# Designing a nanobody against biotin carboxyl carrier protein

The target was the biotin carboxyl carrier protein of acetyl-CoA carboxylase from the Bacteroidota/Chlorobiota group.

Target sequence: MEEKAKKPRFKSITVDETTYKTYTTKKFDERKPWEPDNPFKMVTFIPGTILKIFVKEGQEVKKGDTLLILEAMKMENEILAEINAKVKKIHAKVGDKIPKDYLFIEFE

Starting nanobody, numbered sequentially rather than by an antibody scheme: EVQLVESGGGLVQPGGSLTLSCAASGFSGIFNAMAWYRQAPGKKRELVAGIIRDVLIRYMDSVKGRFTISRDNAKNSVYLQMNSLRAEDTAVYYCAAVKTRYTFDEEDMDYWGQGTLVTVSS

Backbone model:
């Protein structure tokens, strides 16, 4: 049993069934996201404050385009598009204090 | 063991451009953070640019708009495109990486390269 986050060797998941069955009592030990890595759903991995948003719902974006500015780790940080896609839904607005693991932009 | 190897440094005239590259070996995963630092003679080493995953980028103020950091996770590499170079950009540039933390703090870096010299001079 390796680290469970990236499991390219899912040869037998049943080996760890007991570990997963007790999952709810060890939530601090879990680093798995609630959903698979999905580039169409942008989720925060650190808390911060939205300072500026550069995109609108319906807008086409390319990988590397700046989507917003997040104040985190005591400084302003650019948040970039991970894929070429169209913005489907923006769940956050300027001024929002966003917790870790918050879905703030969806793409299509 | 993990090694970071920088390349692309050299002598360039003011206003010129360089692309620095840093390739990691000995690590099969994806670093949470990668960064470029620089140290000029007689000065403290300072963060030039950092990238967390593919989505969070920070630049020092004096390079914003001139430098672009990017990474290629398939090659475990990070790049620094430096445009409109100035004399004050002369320094040894270091690649750094962090396995599991989301940080750009110098003391938290797990691995450092040996550095590549960039000289901006007429």

None of these nanobodies was made or assayed; all structures and effects on binding are predictions.

## CDR2 and the target's Phe45 and Glu78

The first candidate combined R53P, D54N and F104M. In the starting nanobody, Arg53 in CDR2 rested on the target's Phe45, Asp54 grazed the target's Leu80, and Phe104 in CDR3 lay against the target's Met73. Predicted binding was much weaker. No reliable bound arrangement emerged, so the loss could not be traced to a particular contact or mutation.

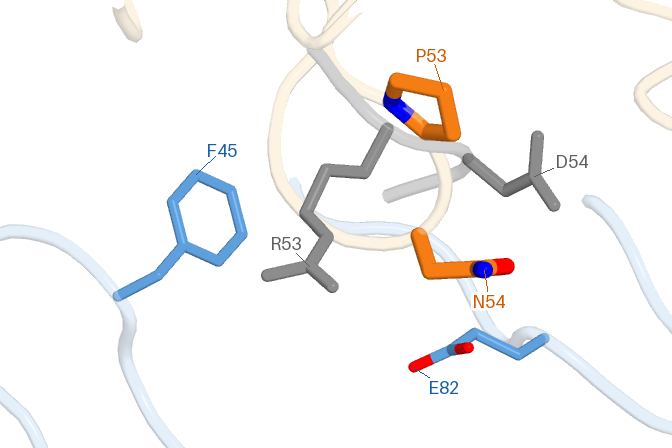
R53P and D54N overlaid on the starting pose near target Phe45 and Glu82, with old side chains gray, new ones orange and target residues blue. Each close-up shows one of several predicted models, with close polar atoms joined by dashes; the discussion ignores those that don't recur across predictions.

The starting design remained the template, the sequence on which the next mutation was made. That mutation, I57R, replaced an isoleucine that touched the target's Leu80 and shared a backbone hydrogen bond with Glu78 on the same target strand. The change was expected to enhance affinity, and this candidate became the template. Arg57 kept both interactions and added packing and a salt bridge with Glu78. The charge pair probably outweighed the contacts lost elsewhere, between binder Arg53 and target Phe45 and between binder Tyr102 and target Ile46.

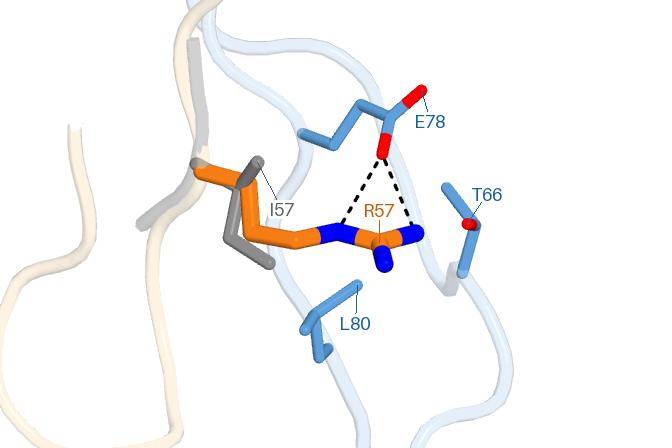
I57R beside target Thr66, Glu78 and Leu80.

## CDR2 and CDR3 around the target's Met73

R58Y, F104L and D105E were introduced together. The binder's Arg58 had hydrogen-bonded to the target's Ala72 backbone and Asn77 while lying against Met73, Met75 and Asn77. Binder Phe104 only brushed this patch, and Asp105 had no persistent partner. The combination was predicted to reduce affinity greatly. It gave no dependable model of the complex in which to look for a cause.

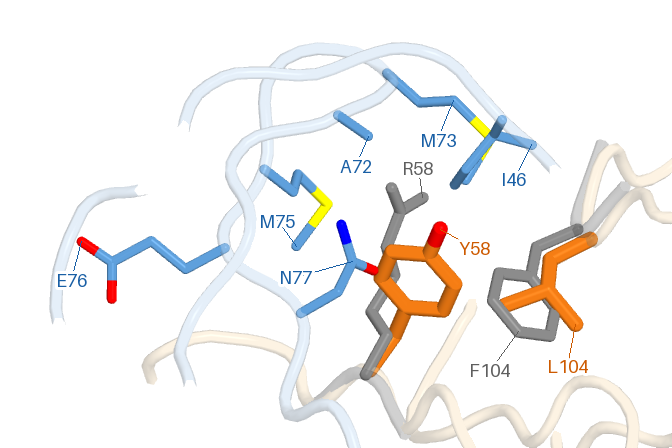
R58Y and F104L overlaid on the template's pose near target Ala72, Met73, Met75 and Asn77.

D105E was then made alone, lengthening an acidic side chain that had no lasting contact with the target. Predicted binding was essentially unchanged, and the template was kept. Glu105 found no steady partner either, which suggested that the preceding loss involved one or both of the other mutations.

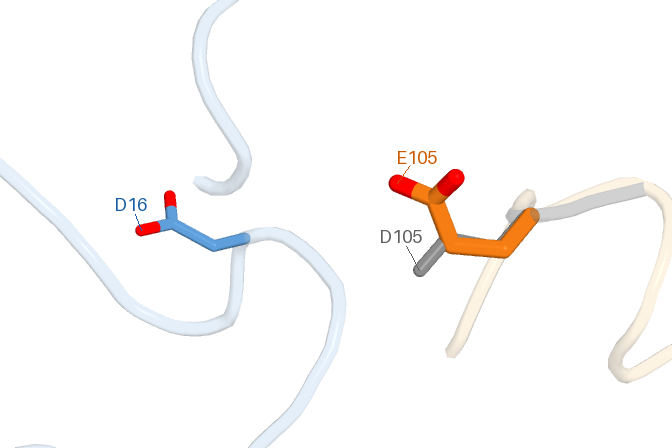
D105E near target Asp16, with the template overlaid on the candidate's pose.

## The hydrophobic patch at the target's Phe45

The next candidate carried I52M, L56F and Y59W. Binder Ile52 had touched target Phe45, Leu56 had nestled among the target's Phe45, Ile46, Asn77 and Ile79, and Tyr59 had skimmed the target's Met75 and Glu78. Computed binding was far weaker, and the nanobody could not be placed with confidence. Larger rings may have crowded the interface, although no single mutation could be blamed.

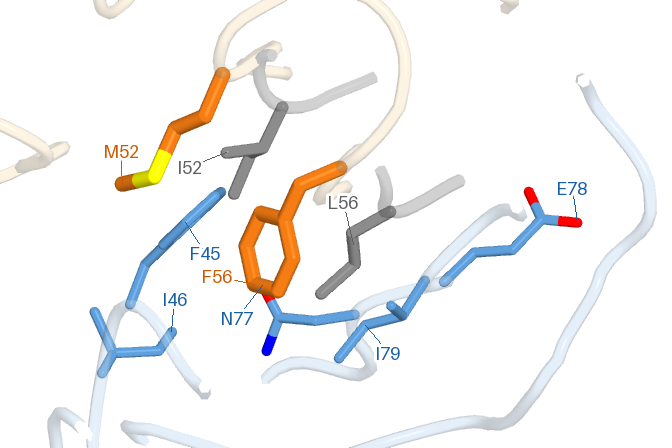
L56F and I52M with target Phe45, Ile46, Asn77 and Ile79.

I52L on its own moved a branch in the side chain that met target Phe45. A large reduction in affinity was expected, with no trustworthy bound structure. Because leucine matches isoleucine in size and is similarly hydrophobic, shape seemed to matter here, at least in this template.

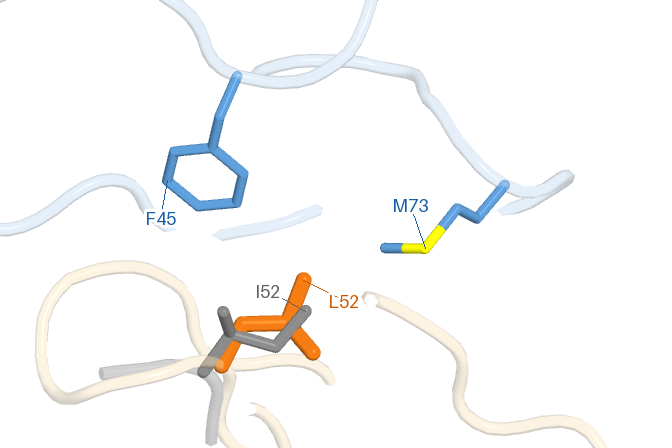
I52L beside target Phe45 and Met73.

I52P put a proline at the same point of contact with target Phe45. Predicted binding was again much weaker, and the orientation on the target was unresolved. Proline restricts the backbone and lacks an amide hydrogen, so it may have distorted CDR2.

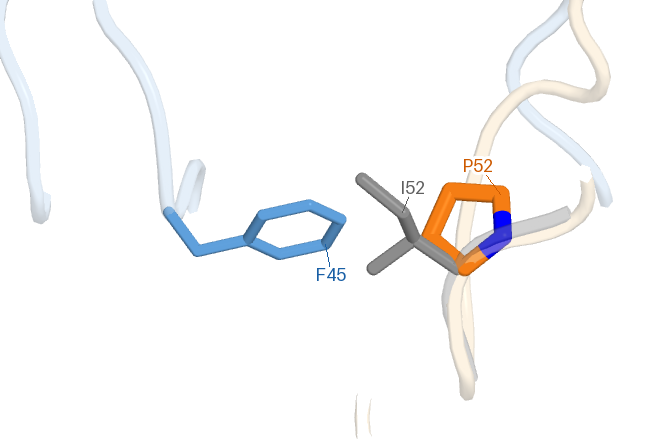
I52P overlaid on the template's pose next to target Phe45.

## The target's strand from Met75 to Leu80

R57K exchanged one positive side chain for another where the binder's arginine had paired with target Glu78 and leaned on Leu80. This mutation was expected to reduce affinity sharply, and it produced no convincing complex. Charge alone was apparently insufficient: arginine's flat guanidinium group offers reach and hydrogen-bonding geometry that lysine's amine does not.

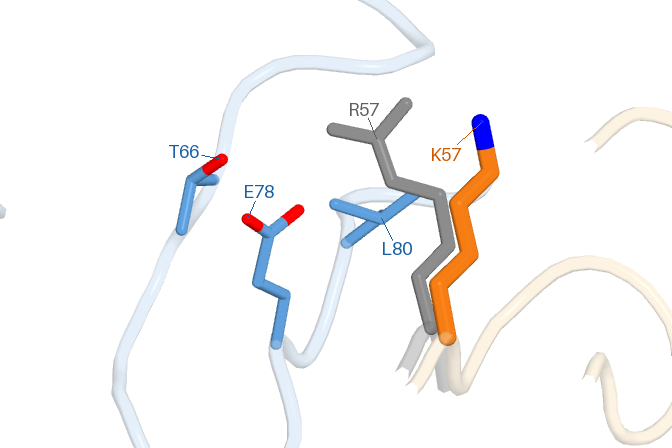
R57K near target Thr66, Glu78 and Leu80.

I52L, R58Y and Y102D were next applied to the template, which still carried only I57R. Binder Ile52 and Tyr102 had both contacted target Phe45, while Arg58 had made its hydrogen bonds to target Ala72 and Asn77. Predicted binding was much stronger, and all three mutations were carried forward.

The nanobody shifted on the target. Leu52 and Asp102 each still met Phe45, and Tyr58 lay against target Met75 without the arginine's hydrogen bonds. Binder Arg53 regained target Phe45, and binder Phe104 reached Met75. I52L had been unfavorable alone, as had R58Y in different company, so the mutations probably worked jointly through the altered pose. None could be credited individually from this comparison.

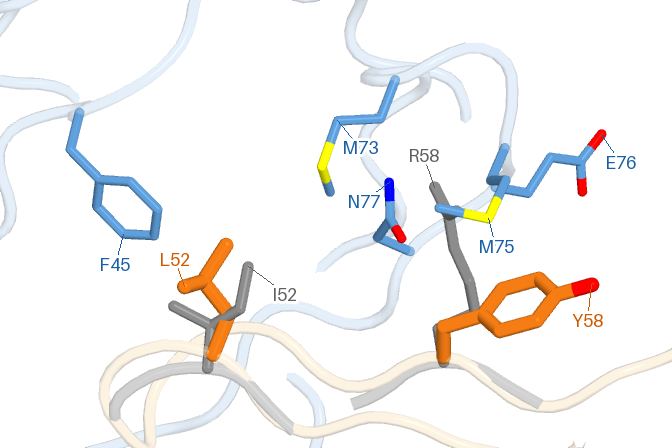
R58Y and I52L near target Phe45, Met73, Met75 and Asn77, with the earlier binder overlaid on the candidate's pose.

## CDR2 and CDR3 near the target's Trp34 and Phe45

R53D, L56V and R57E made two basic positions acidic and shortened a hydrophobic one. In the new template, Arg53 touched target Trp34 and Phe45, Leu56 sat among target Phe45, Met73, Asn77 and Ile79, and Arg57 held its salt bridge. Modelled binding became far weaker, with no credible docking arrangement. Repulsion between binder Glu57 and target Glu78 was one plausible cause, and looser packing around the smaller valine was another.

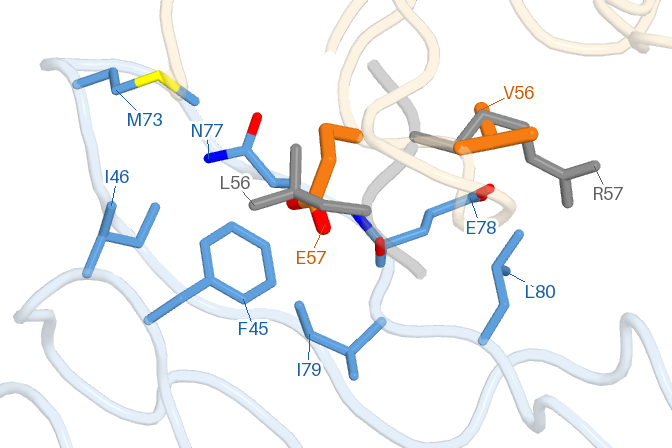
L56V and R57E overlaid on the template's pose near target Phe45, Asn77, Glu78 and Ile79.

Another candidate enlarged three side chains through V55M, T100W and F104W. Binder Val55 had contacted target Phe45 and Glu82 and made a backbone hydrogen bond with Leu80. Thr100 had lain along the target's Arg31, Lys32 and Pro33, and binder Phe104 against the target's Met73 and Met75. Affinity was predicted to fall steeply. The added bulk may not have fitted, but without a reliable pose this remained conjecture.

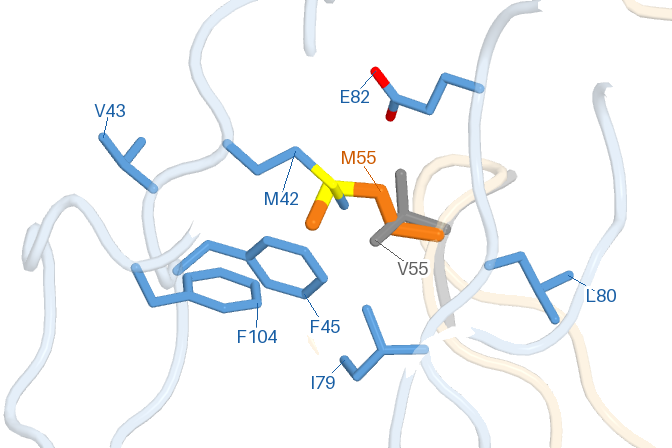
V55M among target Met42, Phe45, Ile79, Leu80 and Glu82.

R53L placed a purely hydrophobic side chain where arginine had met the rings of target Trp34 and Phe45. The result was much weaker predicted binding and no well-defined complex. An aromatic surface does not necessarily favor leucine, and arginine's length and ability to form cation–π interactions may have suited these rings better.

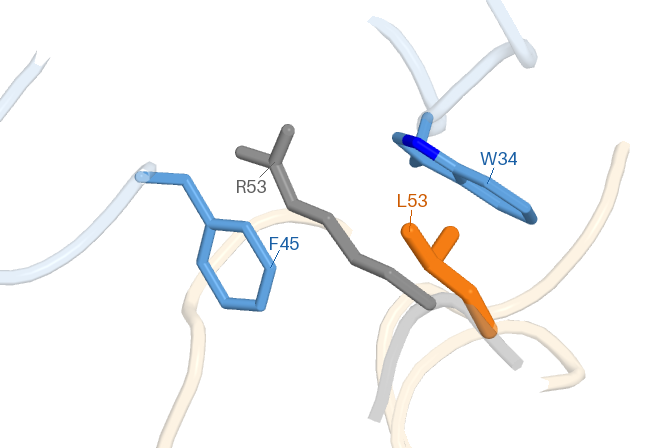
R53L overlaid on the template's pose beside target Trp34 and Phe45.

## Side chains facing the target's Glu78 and Met75

R57K was tried in this template too, where arginine still bridged to target Glu78 and touched Leu80. Once more a large loss of affinity was expected. Lys57 retained the backbone hydrogen bond and the Leu80 contact, but neither packed against Glu78 nor formed the salt bridge. The pose also moved, and binder Leu56 lost target Phe45, suggesting that arginine had helped to position the loop.

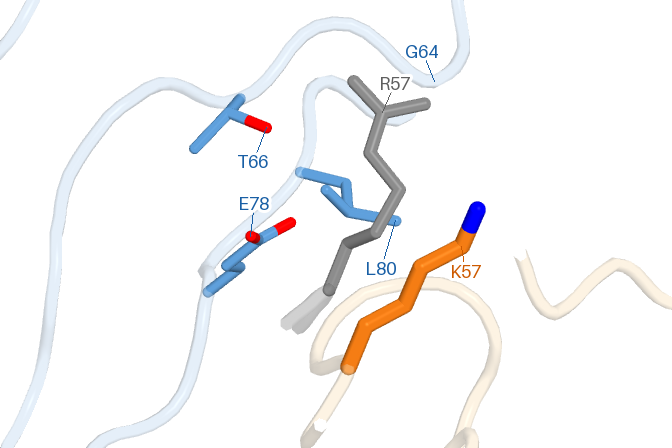
R57K with target Gly64, Thr66, Glu78 and Leu80.

Y58R restored the original residue in place of the tyrosine resting on target Met75. Predicted binding was far weaker. Arg58 touched Met75 and recovered its hydrogen bond to target Asn77, and binder Lys64 gained a salt bridge with target Glu76. However, the nanobody shifted: Leu52 and Leu56 both lost target Phe45, and Leu56 also lost target Met73. In this template, the extra polar contacts apparently could not repay the lost hydrophobic packing.

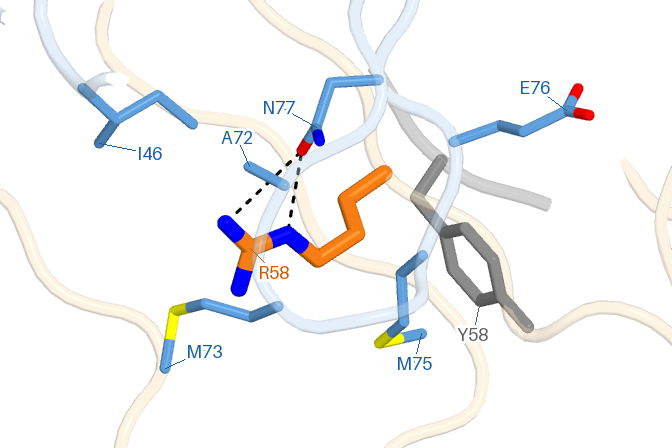
Y58R near target Met73, Met75, Glu76 and Asn77.

R57L removed the positive charge that had paired with target Glu78. It was expected to reduce affinity, though less severely than lysine. Leu57 preserved the backbone hydrogen bond and the contact with target Leu80, so the missing salt bridge and packing with Glu78 probably accounted for the decline. The contacts did not explain why lysine moved the pose when leucine did not.

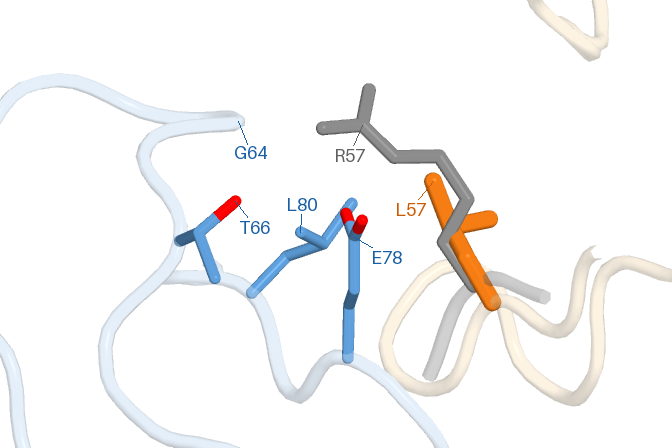
R57L beside target Thr66, Glu78 and Leu80.

## The target's segment from Glu30 to Trp34

T100Y altered the CDR3 threonine that had hydrogen-bonded to the backbone of target Arg31 and contacted Arg31, Lys32 and Pro33. Computed binding was much weaker. Tyr100 touched the target's Glu30, Lys32 and Pro33 but lacked the hydrogen bond, and binder Arg57 lost its packing against target Glu78. Tyrosine carries its hydroxyl much farther from the backbone, which probably kept it from standing in for threonine.

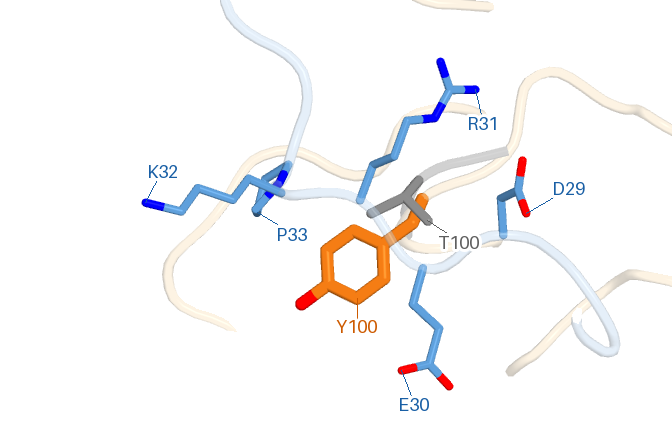
T100Y alongside target Glu30, Arg31, Lys32 and Pro33.

R53P, earlier part of a triple mutation, now alone replaced the arginine lying against target Trp34 and Phe45. Predicted affinity dropped greatly, and no binding mode could be assigned with confidence. As with leucine, losing arginine's contact with the rings was a possible reason, perhaps compounded by proline's rigidity.

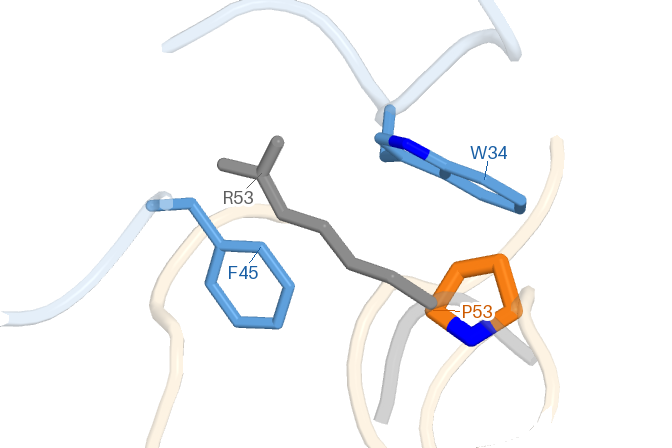
R53P overlaid on the template's pose near target Trp34 and Phe45.

## CDR3 and the target's methionine pair

F104L replaced the binder's aromatic ring against target Met73 and Met75 with a smaller, aliphatic side chain. Predicted binding was stronger, and the mutation was kept. Leu104 touched the same methionines, so the contacts did not explain the gain; leucine may simply have fitted them more comfortably.

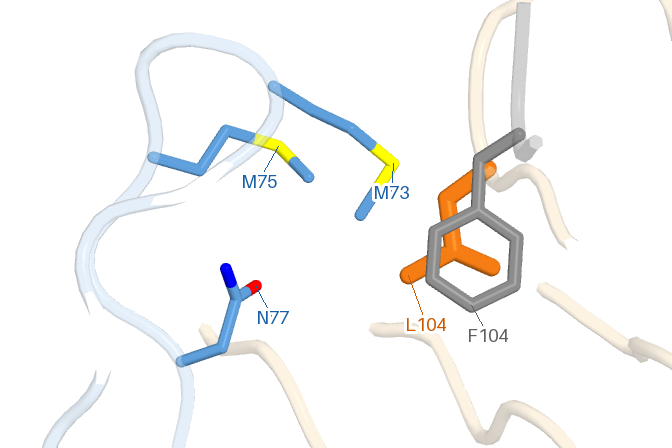
F104L with target Met73, Met75 and Asn77.

## The whole interface

The best design carried I52L, I57R, R58Y, Y102D and F104L. Its interface was modelled with confidence, and its predicted binding was much stronger than that of the starting nanobody.

Final sequence: EVQLVESGGGLVQPGGSLTLSCAASGFSGIFNAMAWYRQAPGKKRELVAGILRDVLRYYMDSVKGRFTISRDNAKNSVYLQMNSLRAEDTAVYYCAAVKTRDTLDEEDMDYWGQGTLVTVSS

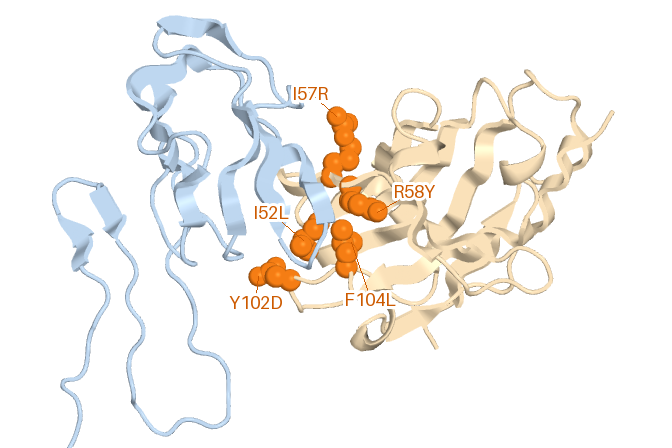
The final complex, with the target pale blue, the binder pale orange and side chains that differ from the start as orange spheres.

The predictions favored a CDR2 joined to the target's strand by backbone hydrogen bonds, from Val55 to target Leu80 and from Arg57 to target Glu78. Arginine was the preferred side chain at 57, where it added a salt bridge, and at 53, beside target Phe45. Binder Leu52, Val55 and Leu56 supplied aliphatic packing around that ring, which Asp102 also touched, although its contribution was never isolated. The target's Met75 favored tyrosine at 58 and, together with Met73, leucine at 104, with framework Leu47 also meeting Met75. At binder position 100, threonine was preferred to tyrosine.

The predictions disfavored proline at binder positions 52 and 53, leucine at 53, lysine or leucine at 57, and the combinations that added bulk at 55 or 56. Context mattered as well: Leu52, Tyr58 and Leu104 each appeared in a candidate with much weaker predicted binding, so they were favored only alongside suitable partners.